Designing a minibinder against an archaeal MetE domain

A phenylalanine on a loop of the target, just after a serine and a glycine, was the landmark of this binding site. The target was a protein from a Candidatus Bathyarchaeota archaeon, annotated as containing the C-terminal/archaeal domain of the cobalamin-independent methionine synthase MetE. The starting binder was a 66-residue miniprotein with three helices. All complex structures were computed, and every effect on binding was inferred from those models rather than measured.

Target sequence: MKRTVIGSFPRFAEDLRSAIRAAVDLQLRNGVQIVSDGEQRFDMIRYFKQIPGLEEGHKGLRVGGKIRPMKRVDEFYKIKECGLVKDYLQSLGLSDVKVKISVTGPVTLGVTCAANGVKHYRGILDQDLYRDLSDALSPIIDELLRLGSLVQIDEPGISSGFMEPNRAVKIVNYMISGLSHLPKGFKGLSAHICGNLTKIEGLTSELLKLNVKTLSFAFSGEAGRRNLSAINKELFESSKKSLGIGCASVTARKLAEVDSIERILETAKKAVDKVGLRNVAYFHPDCGLKGASVEVVDAILHRLKVATEKLGRLLNGP

Starting binder: MFVELDTDDYEEKRERLREALMEYFEDALEDLFGGGDGEASEFFNEEFLENVVDRLADEILEMLEE

Computed backbone of the complex, before any changes:
Amino acid sequence: MKRTVIGSFPRFAEDLRSAIRAAVDLQLRNGVQIVSDGEQRFDMIRYFKQIPGLEEGHKGLRVGGKIRPMKRVDEFYKIKECGLVKDYLQSLGLSDVKVKISVTGPVTLGVTCAANGVKHYRGILDQDLYRDLSDALSPIIDELLRLGSLVQIDEPGISSGFMEPNRAVKIVNYMISGLSHLPKGFKGLSAHICGNLTKIEGLTSELLKLNVKTLSFAFSGEAGRRNLSAINKELFESSKKSLGIGCASVTARKLAEVDSIERILETAKKAVDKVGLRNVAYFHPDCGLKGASVEVVDAILHRLKVATEKLGRLLNGP
Amino acid sequence: MFVELDTDDYEEKRERLREALMEYFEDALEDLFGGGDGEASEFFNEEFLENVVDRLADEILEMLEE
């Protein structure tokens, strides 16, 4: 079991290199064991403006033409920024610290961009859009894996219900089928699905068909508490997948609102009890941390560390 | 979801379908937007829902006329 994050952090500095290093420093000093770049450059959608066919529009990124893979995938922002994180870790003597890079999946990327405008394709329901996005994203993910990064596929759009879950899973699995550097058992891939798992009948069962090793879900607060009813030990054992436990709320905007260590411990313990300790891969905040101040993020990660260390002692005790 | 489209007025068909789609997605998107879970809330807001529903309504009506 490892402490990690979902990906995004508040911006730490105007200079991008300095911002990335500060995000890594905050994670390391709070005992995060699998670190992210903090998504310091852009939001989770805007990163993909480099993909031919996607273009900056009035309300954000939109579908401006036929989607094609980048000619030089090594020029993709997140691949360069993965390199910056790895170089920084090496300079600190921490080359063994794993890096996890978040990549927005084809369903979410397609729906959010098509909502802002669609050219070339028939519209937001055109299956060719999602196939072409998958073909464009696959080489990016493959290069991150080749470089030794873990990759988290972010698909909050799947829990929205705009697309049937089985179709959404097929689209993501098509993207994954193009990978040549994926270790056996899909080790190295996770998916983060934000939102309520109970609103769509059978959603968790469909998500467990994703060709990833780990599924990260949110369990904090009233909405997250409902997600406990959507998981059980048999689901994870029969699929041979692991759970990432979101056990610290990310909604706090000031210190007084941050979940107590006891609340985080209780949330984490309930999720462990539901799926069994052997099926747990991660503890992390529920979602990205971009909406909180640096001070609040520091408190969230510190309390996550203390709570999960206490839980580790309780589960490993005499 | 059930929607009556028994009118010849395209704009009325579109509005009925739009309202049904809004109702259908409201709870799922409320949970996604609610609580300010920073990663998703910038994109899955009310404006996003309105834009997606508008496009879905047009696309569904176009498919039905094929």

The landmark, target Phe162, lay between binder helices 1 and 3. Each candidate carried one substitution and was compared with the template, meaning the best design up to that point.

The first candidate changed binder phenylalanine 44 to asparagine. This loop residue had rested against target Thr108, Thr112, Pro156 and Gly157. The predicted effect was negative, and the starting design remained the template. The variant could not be placed reliably on the target, so its contacts were unknown. A small polar amide was probably a poor replacement for a broad ring lying against proline and threonine carbons.

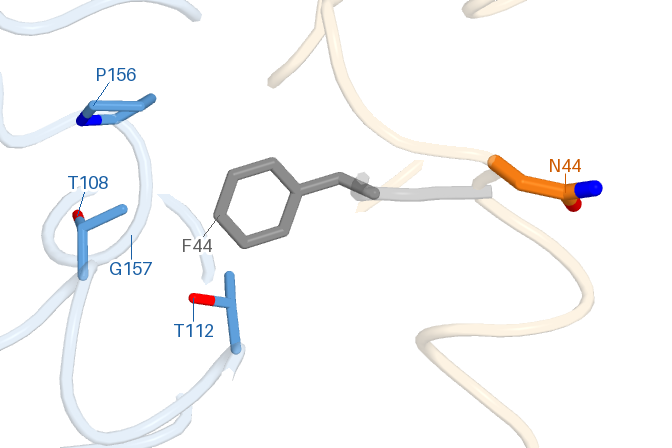
Binder phenylalanine 44 (gray) to asparagine (orange), laid onto the earlier design's pose, with target Thr108, Thr112, Pro156 and Gly157 in blue. Only one of the repeated predictions is pictured each time, with dashes for its possible hydrogen bonds; the text follows the consensus of the predictions, so the two can differ.

Next came leucine 49 to proline in binder helix 3, where the leucine had leaned on target Phe162. This was predicted to impair binding and was dropped. No trustworthy model of the complex emerged. Losing the leucine's nonpolar contact was a likely cause, and proline, which lacks a backbone NH, may also have disturbed the helix.

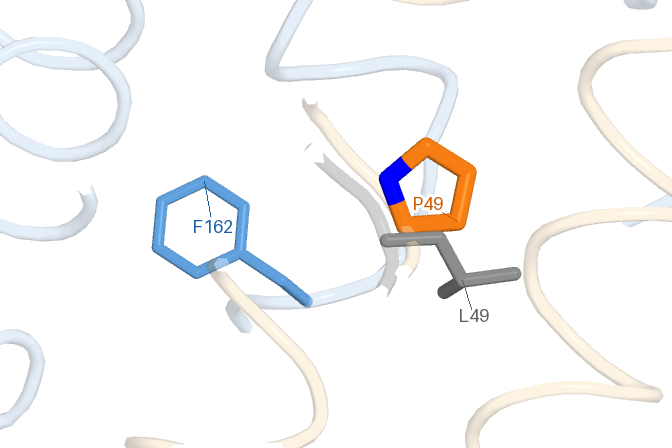
Binder leucine 49 to proline, beside target Phe162.

In binder helix 2, glycine 38 only grazed target Gly288 and Gly291. Changing glycine 38 to serine left the modelled interaction about as strong as before, and the template stood. The serine found no lasting partner. Nearby, binder Asp37 gained a salt bridge to target Arg253 while binder Gly36 lost its hydrogen bond to that residue. The small hydroxyl side chain seemed to add little of its own.

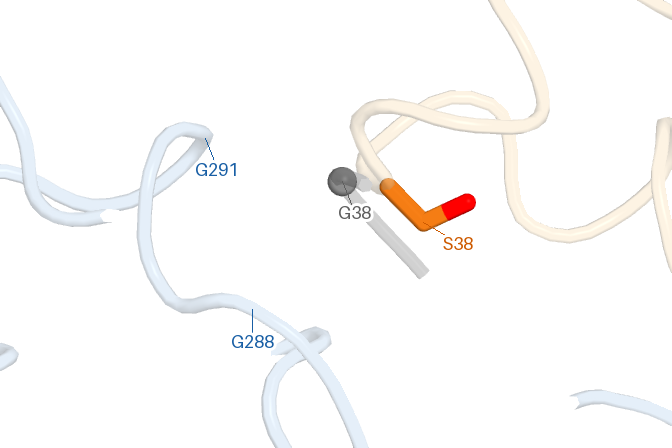
Binder glycine 38 to serine, near target Gly288 and Gly291.

The same lightly engaged position was also tested with glycine 38 to valine. This candidate outperformed the template in silico and replaced it. The valine settled against target Gly291, and binder Arg55 gained a contact with target Ile124. A target glycine leaves its backbone exposed, and valine's branched nonpolar side chain probably covered that surface in a way serine could not.

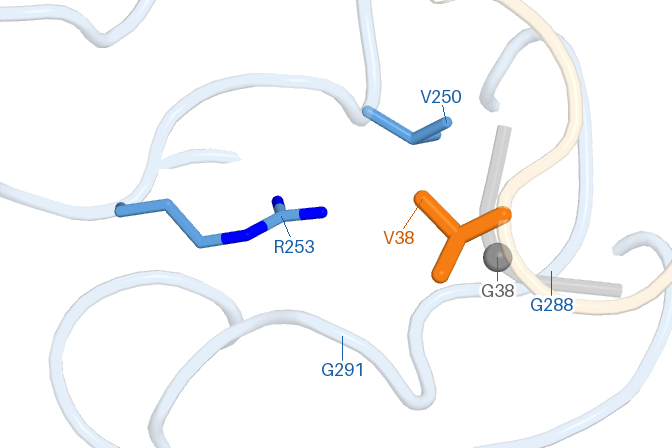
Binder glycine 38 to valine, with target Val250, Arg253, Gly288 and Gly291.

The following substitution was glutamate 59 to arginine in binder helix 3. The glutamate had lain along target Gly123, Ile124 and Leu125, hydrogen bonding to the backbone of the latter two. The modelled interaction got much weaker, so glutamate stayed. The variant's position on the target was too uncertain to interpret. A carboxylate is well suited to accepting hydrogen bonds from backbone NH groups, and arginine, a bulkier donor of opposite charge, presumably could not fill that role.

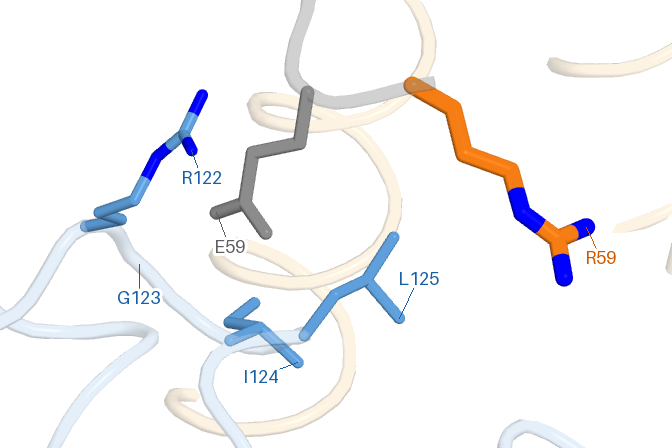
Binder glutamate 59 to arginine, laid onto the earlier design's pose, with target Arg122, Gly123, Ile124 and Leu125.

Binder aspartate 37, in the loop after helix 1, touched target Cys194 and Cys287. The substitution of aspartate 37 to proline was predicted to be harmless but offered no advantage and was not kept. Proline met the same cysteines, suggesting that this contact did not need a charge. Elsewhere, the salt bridge from binder Glu47 to target Lys59 disappeared without evident cost.

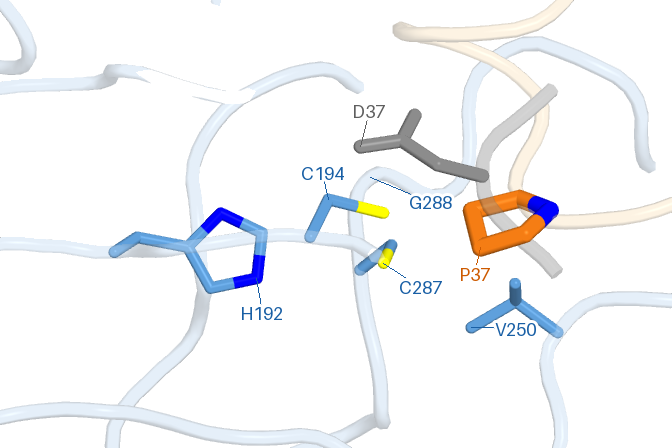
Binder aspartate 37 to proline, with target His192, Cys194, Val250, Cys287 and Gly288.

In binder helix 1, alanine 28 to arginine lengthened a side chain that had just brushed target Ser160. The change was predicted to improve binding and was carried forward. Arginine reached toward target Lys199 and Ile200 as well as Ser160, though only lightly in this model. Binder Met63 also met target Leu125, while binder Phe44 lost touch with target Thr108 and Thr112. Greater reach may have helped, but these contacts did not clearly explain the gain.

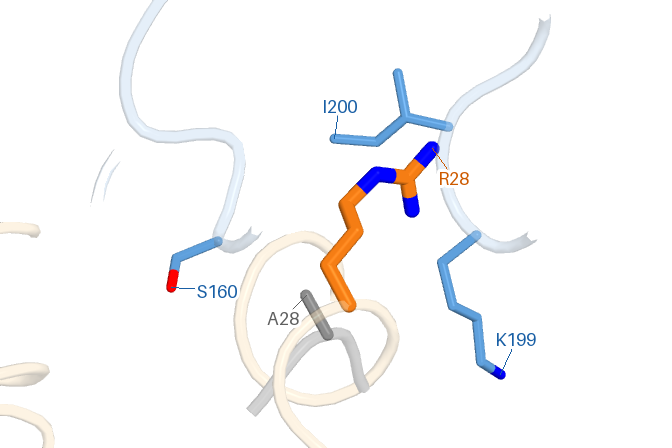
Binder alanine 28 to arginine, with target Ser160, Lys199 and Ile200.

The neighbouring substitution, leucine 29 to valine, shortened a binder residue that sat against target Ser160. It made no appreciable difference in silico, and leucine was retained. Valine still reached Ser160, so the smaller nonpolar side chain appeared sufficient.

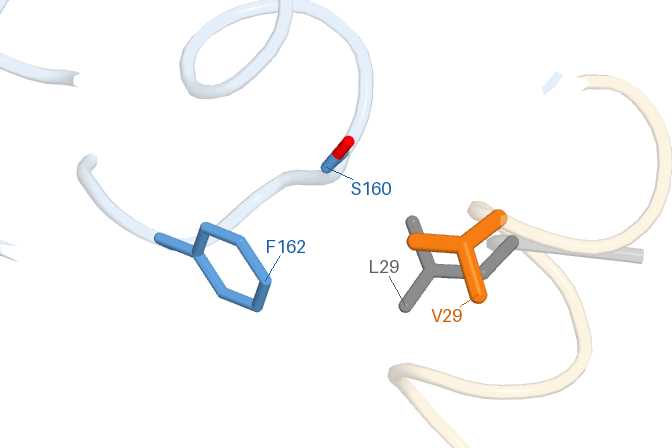
Binder leucine 29 to valine, with target Ser160 and Phe162.

Binder glutamate 30, also in helix 1, formed a salt bridge with target Lys199 in the template. For glutamate 30 to aspartate, the predicted effect was neutral, and the template was unchanged. The shorter acid made no persistent contact with the target. The bridge was probably dispensable because other binder acids, Asp27 and Asp31, were also placed to pair with this lysine.

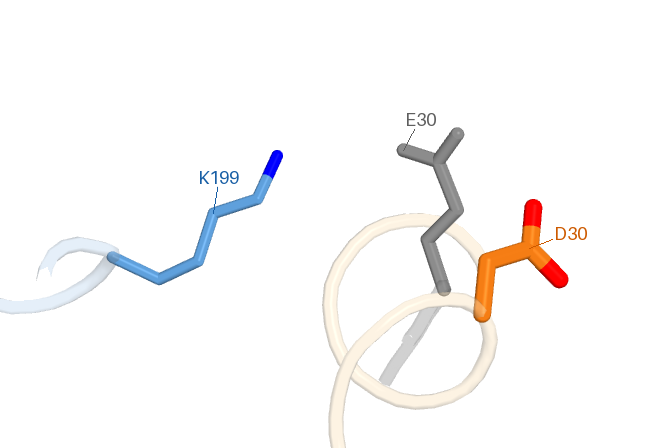
Binder glutamate 30 to aspartate, near target Lys199.

Another candidate changed phenylalanine 43 to isoleucine in binder helix 2, where the ring had pressed against target Asp43, Met44 and Ile45. The modelled interaction got stronger, and this became the template. Isoleucine kept the contacts with Met44 and Ile45 but no longer touched Asp43. A compact aliphatic group may have fitted the nonpolar pair without crowding the charged aspartate. Farther off, the backbone of binder Asp27 gained a hydrogen bond to target Lys199.

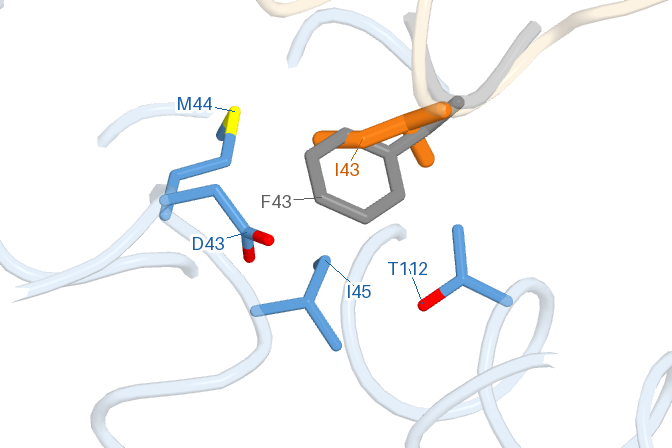
Binder phenylalanine 43 to isoleucine, with target Asp43, Met44, Ile45 and Thr112.

Tyrosine 24 to phenylalanine removed the hydroxyl from a ring in binder helix 1 that lay over target Gly161. The candidate underperformed in silico and was set aside. The ring still covered Gly161, but binder Asp31 lost its salt bridges to target Lys199 and Arg226. The hydroxyl may have helped position the helix, although the contacts showed no direct role for it.

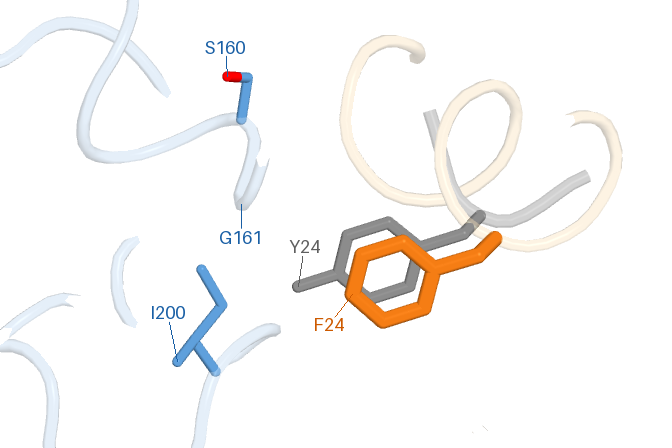
Binder tyrosine 24 to phenylalanine, with target Ser160, Gly161 and Ile200.

Binder position 49, whose leucine bore on target Phe162, was revisited with leucine 49 to glutamine. This was predicted to be very harmful, and leucine stayed. As with proline, the prediction yielded no dependable arrangement of the complex. Glutamine is comfortable in helices, so the two results together pointed to a need for a sizeable nonpolar side chain against Phe162, beyond any effect on the backbone.

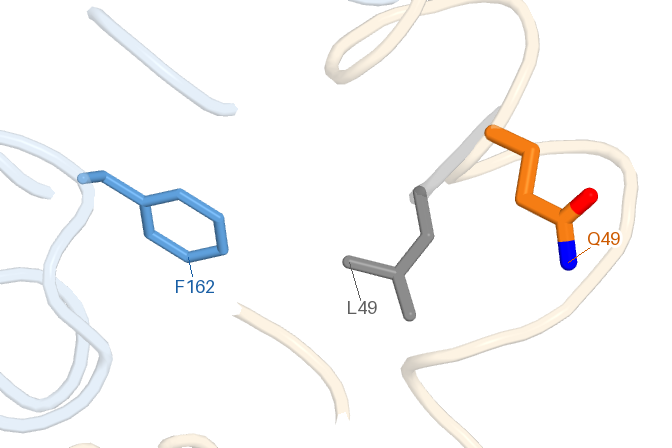
Binder leucine 49 to glutamine, laid onto the earlier design's pose, beside target Phe162.

In the template's model, binder Arg28 now rested on target Ser160 and hydrogen bonded to the backbone of target Lys199. Changing arginine 28 to lysine left predicted binding essentially level, and arginine was kept. Lysine preserved both interactions and also touched target Ile200. Either long side chain with a positively charged, hydrogen-donating tip seemed able to serve.

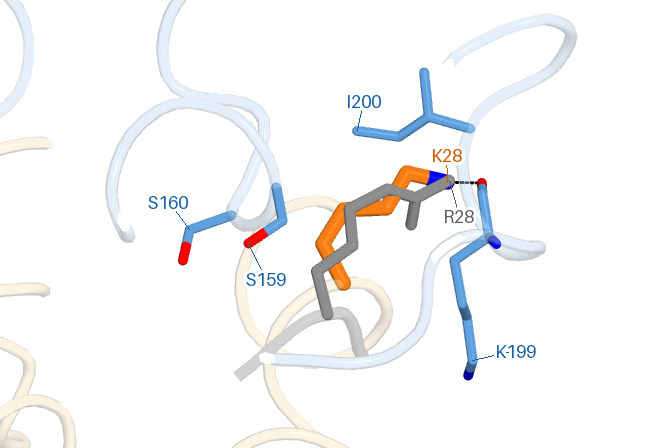
Binder arginine 28 to lysine, with target Ser159, Ser160, Lys199 and Ile200.

Phenylalanine 25 to serine replaced a ring in binder helix 1 that spanned target Gly161 and Phe162. The predicted effect was negative, so the substitution went no further. Serine still touched Phe162 but no longer reached Gly161, and binder Phe44 lost its own contact with Phe162. The large ring probably helped hold together the nonpolar cluster around this target loop.

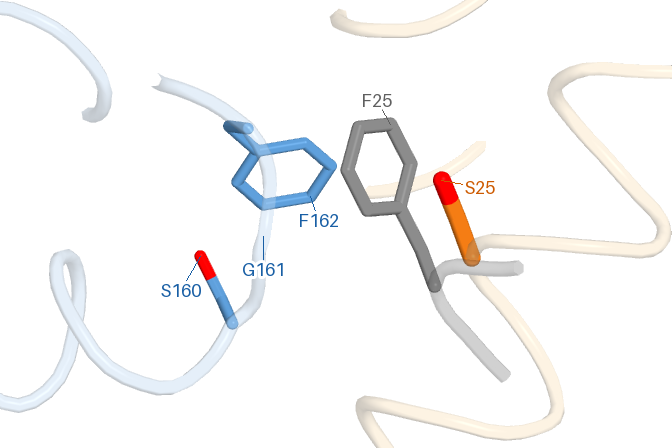
Binder phenylalanine 25 to serine, with target Ser160, Gly161 and Phe162.

Arginine 28 to leucine put a purely nonpolar group at the binder position that contacted target Ser160 and the Lys199 backbone. The modelled interaction got weaker, and the template kept its arginine. Leucine touched Lys199 but lost both the hydrogen bond and the Ser160 contact, and binder Asp31 lost its salt bridge to that lysine. Set beside alanine, arginine and lysine, this suggested that the position rewarded length with a hydrogen-bond donor at the end more than bulk alone.

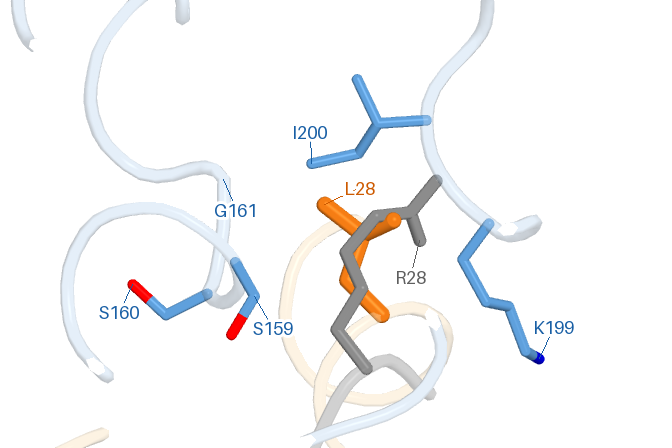
Binder arginine 28 to leucine, with target Ser159, Ser160, Gly161, Lys199 and Ile200.

At the binder's C-terminus, glutamate 66 to aspartate altered a residue with no regular partner on the target. It was predicted to be neither helpful nor harmful and was not adopted. Aspartate likewise stayed unengaged, as might be expected for a conservative exchange outside the interface.

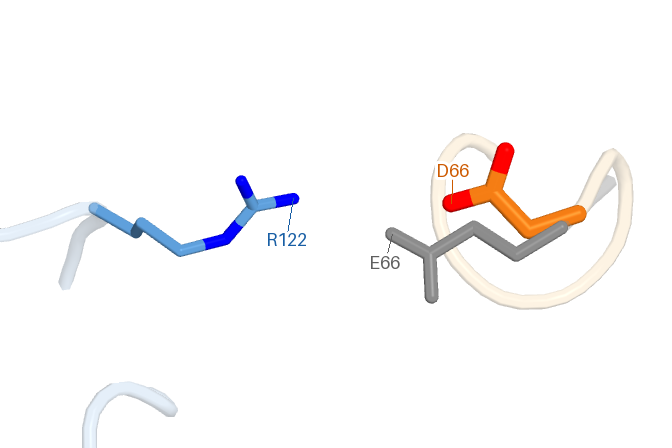
Binder glutamate 66 to aspartate, with target Arg122.

Glycine 35 to methionine added a side chain at the end of binder helix 1, where the glycine had only skimmed target Val250 and Thr251. This was predicted to be helpful, and the candidate became the template. Methionine extended to target Cys194, Gly195, Ala218 and Ala223. Its flexible, nonpolar chain probably filled space among these small residues that glycine had left empty, and it may also have steadied the helix.

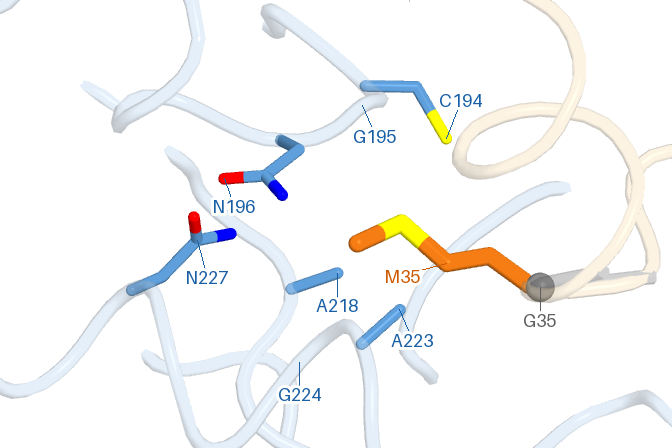
Binder glycine 35 to methionine, with target Cys194, Gly195, Asn196, Ala218, Ala223, Gly224 and Asn227.

That candidate was the best overall. It combined glycine 38 to valine, alanine 28 to arginine, phenylalanine 43 to isoleucine and glycine 35 to methionine. Its interface was modelled with confidence, and it far outperformed the starting design in silico.

Final binder: MFVELDTDDYEEKRERLREALMEYFEDRLEDLFGMGDVEASEIFNEEFLENVVDRLADEILEMLEE

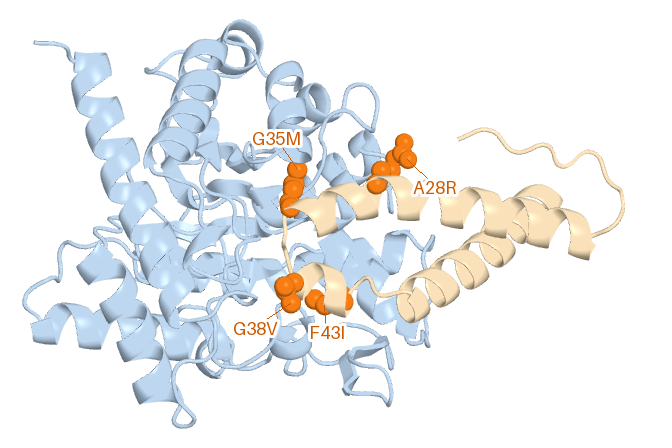
The whole final complex, with the target in pale blue, the binder in pale orange and the side chains that differ from the start as orange spheres.

Taken together, the predictions favored substantial nonpolar side chains around target Phe162 and the nearby Pro156 and Gly161, supplied by binder Phe25, Phe44 and Leu49, with tyrosine preferred to phenylalanine at binder position 24. They favored an acid at binder position 59, facing the backbone of target Ile124 and Leu125, and arginine or lysine at binder position 28, reaching the backbone of target Lys199. Aliphatic side chains suited the other surfaces: binder Met35 among target Cys194, Gly195, Ala218 and Ala223, binder Val38 on target Gly291, and binder Ile43 on target Met44 and Ile45. Binder positions 29, 30, 37 and 66 tolerated the substitutions tried.

The changes to avoid, according to the models, were small or polar replacements at binder positions 25 and 44, proline at 49, and leucine in place of the long basic residue at 28. The largest predicted losses came from putting glutamine at binder position 49 and reversing the charge at binder position 59.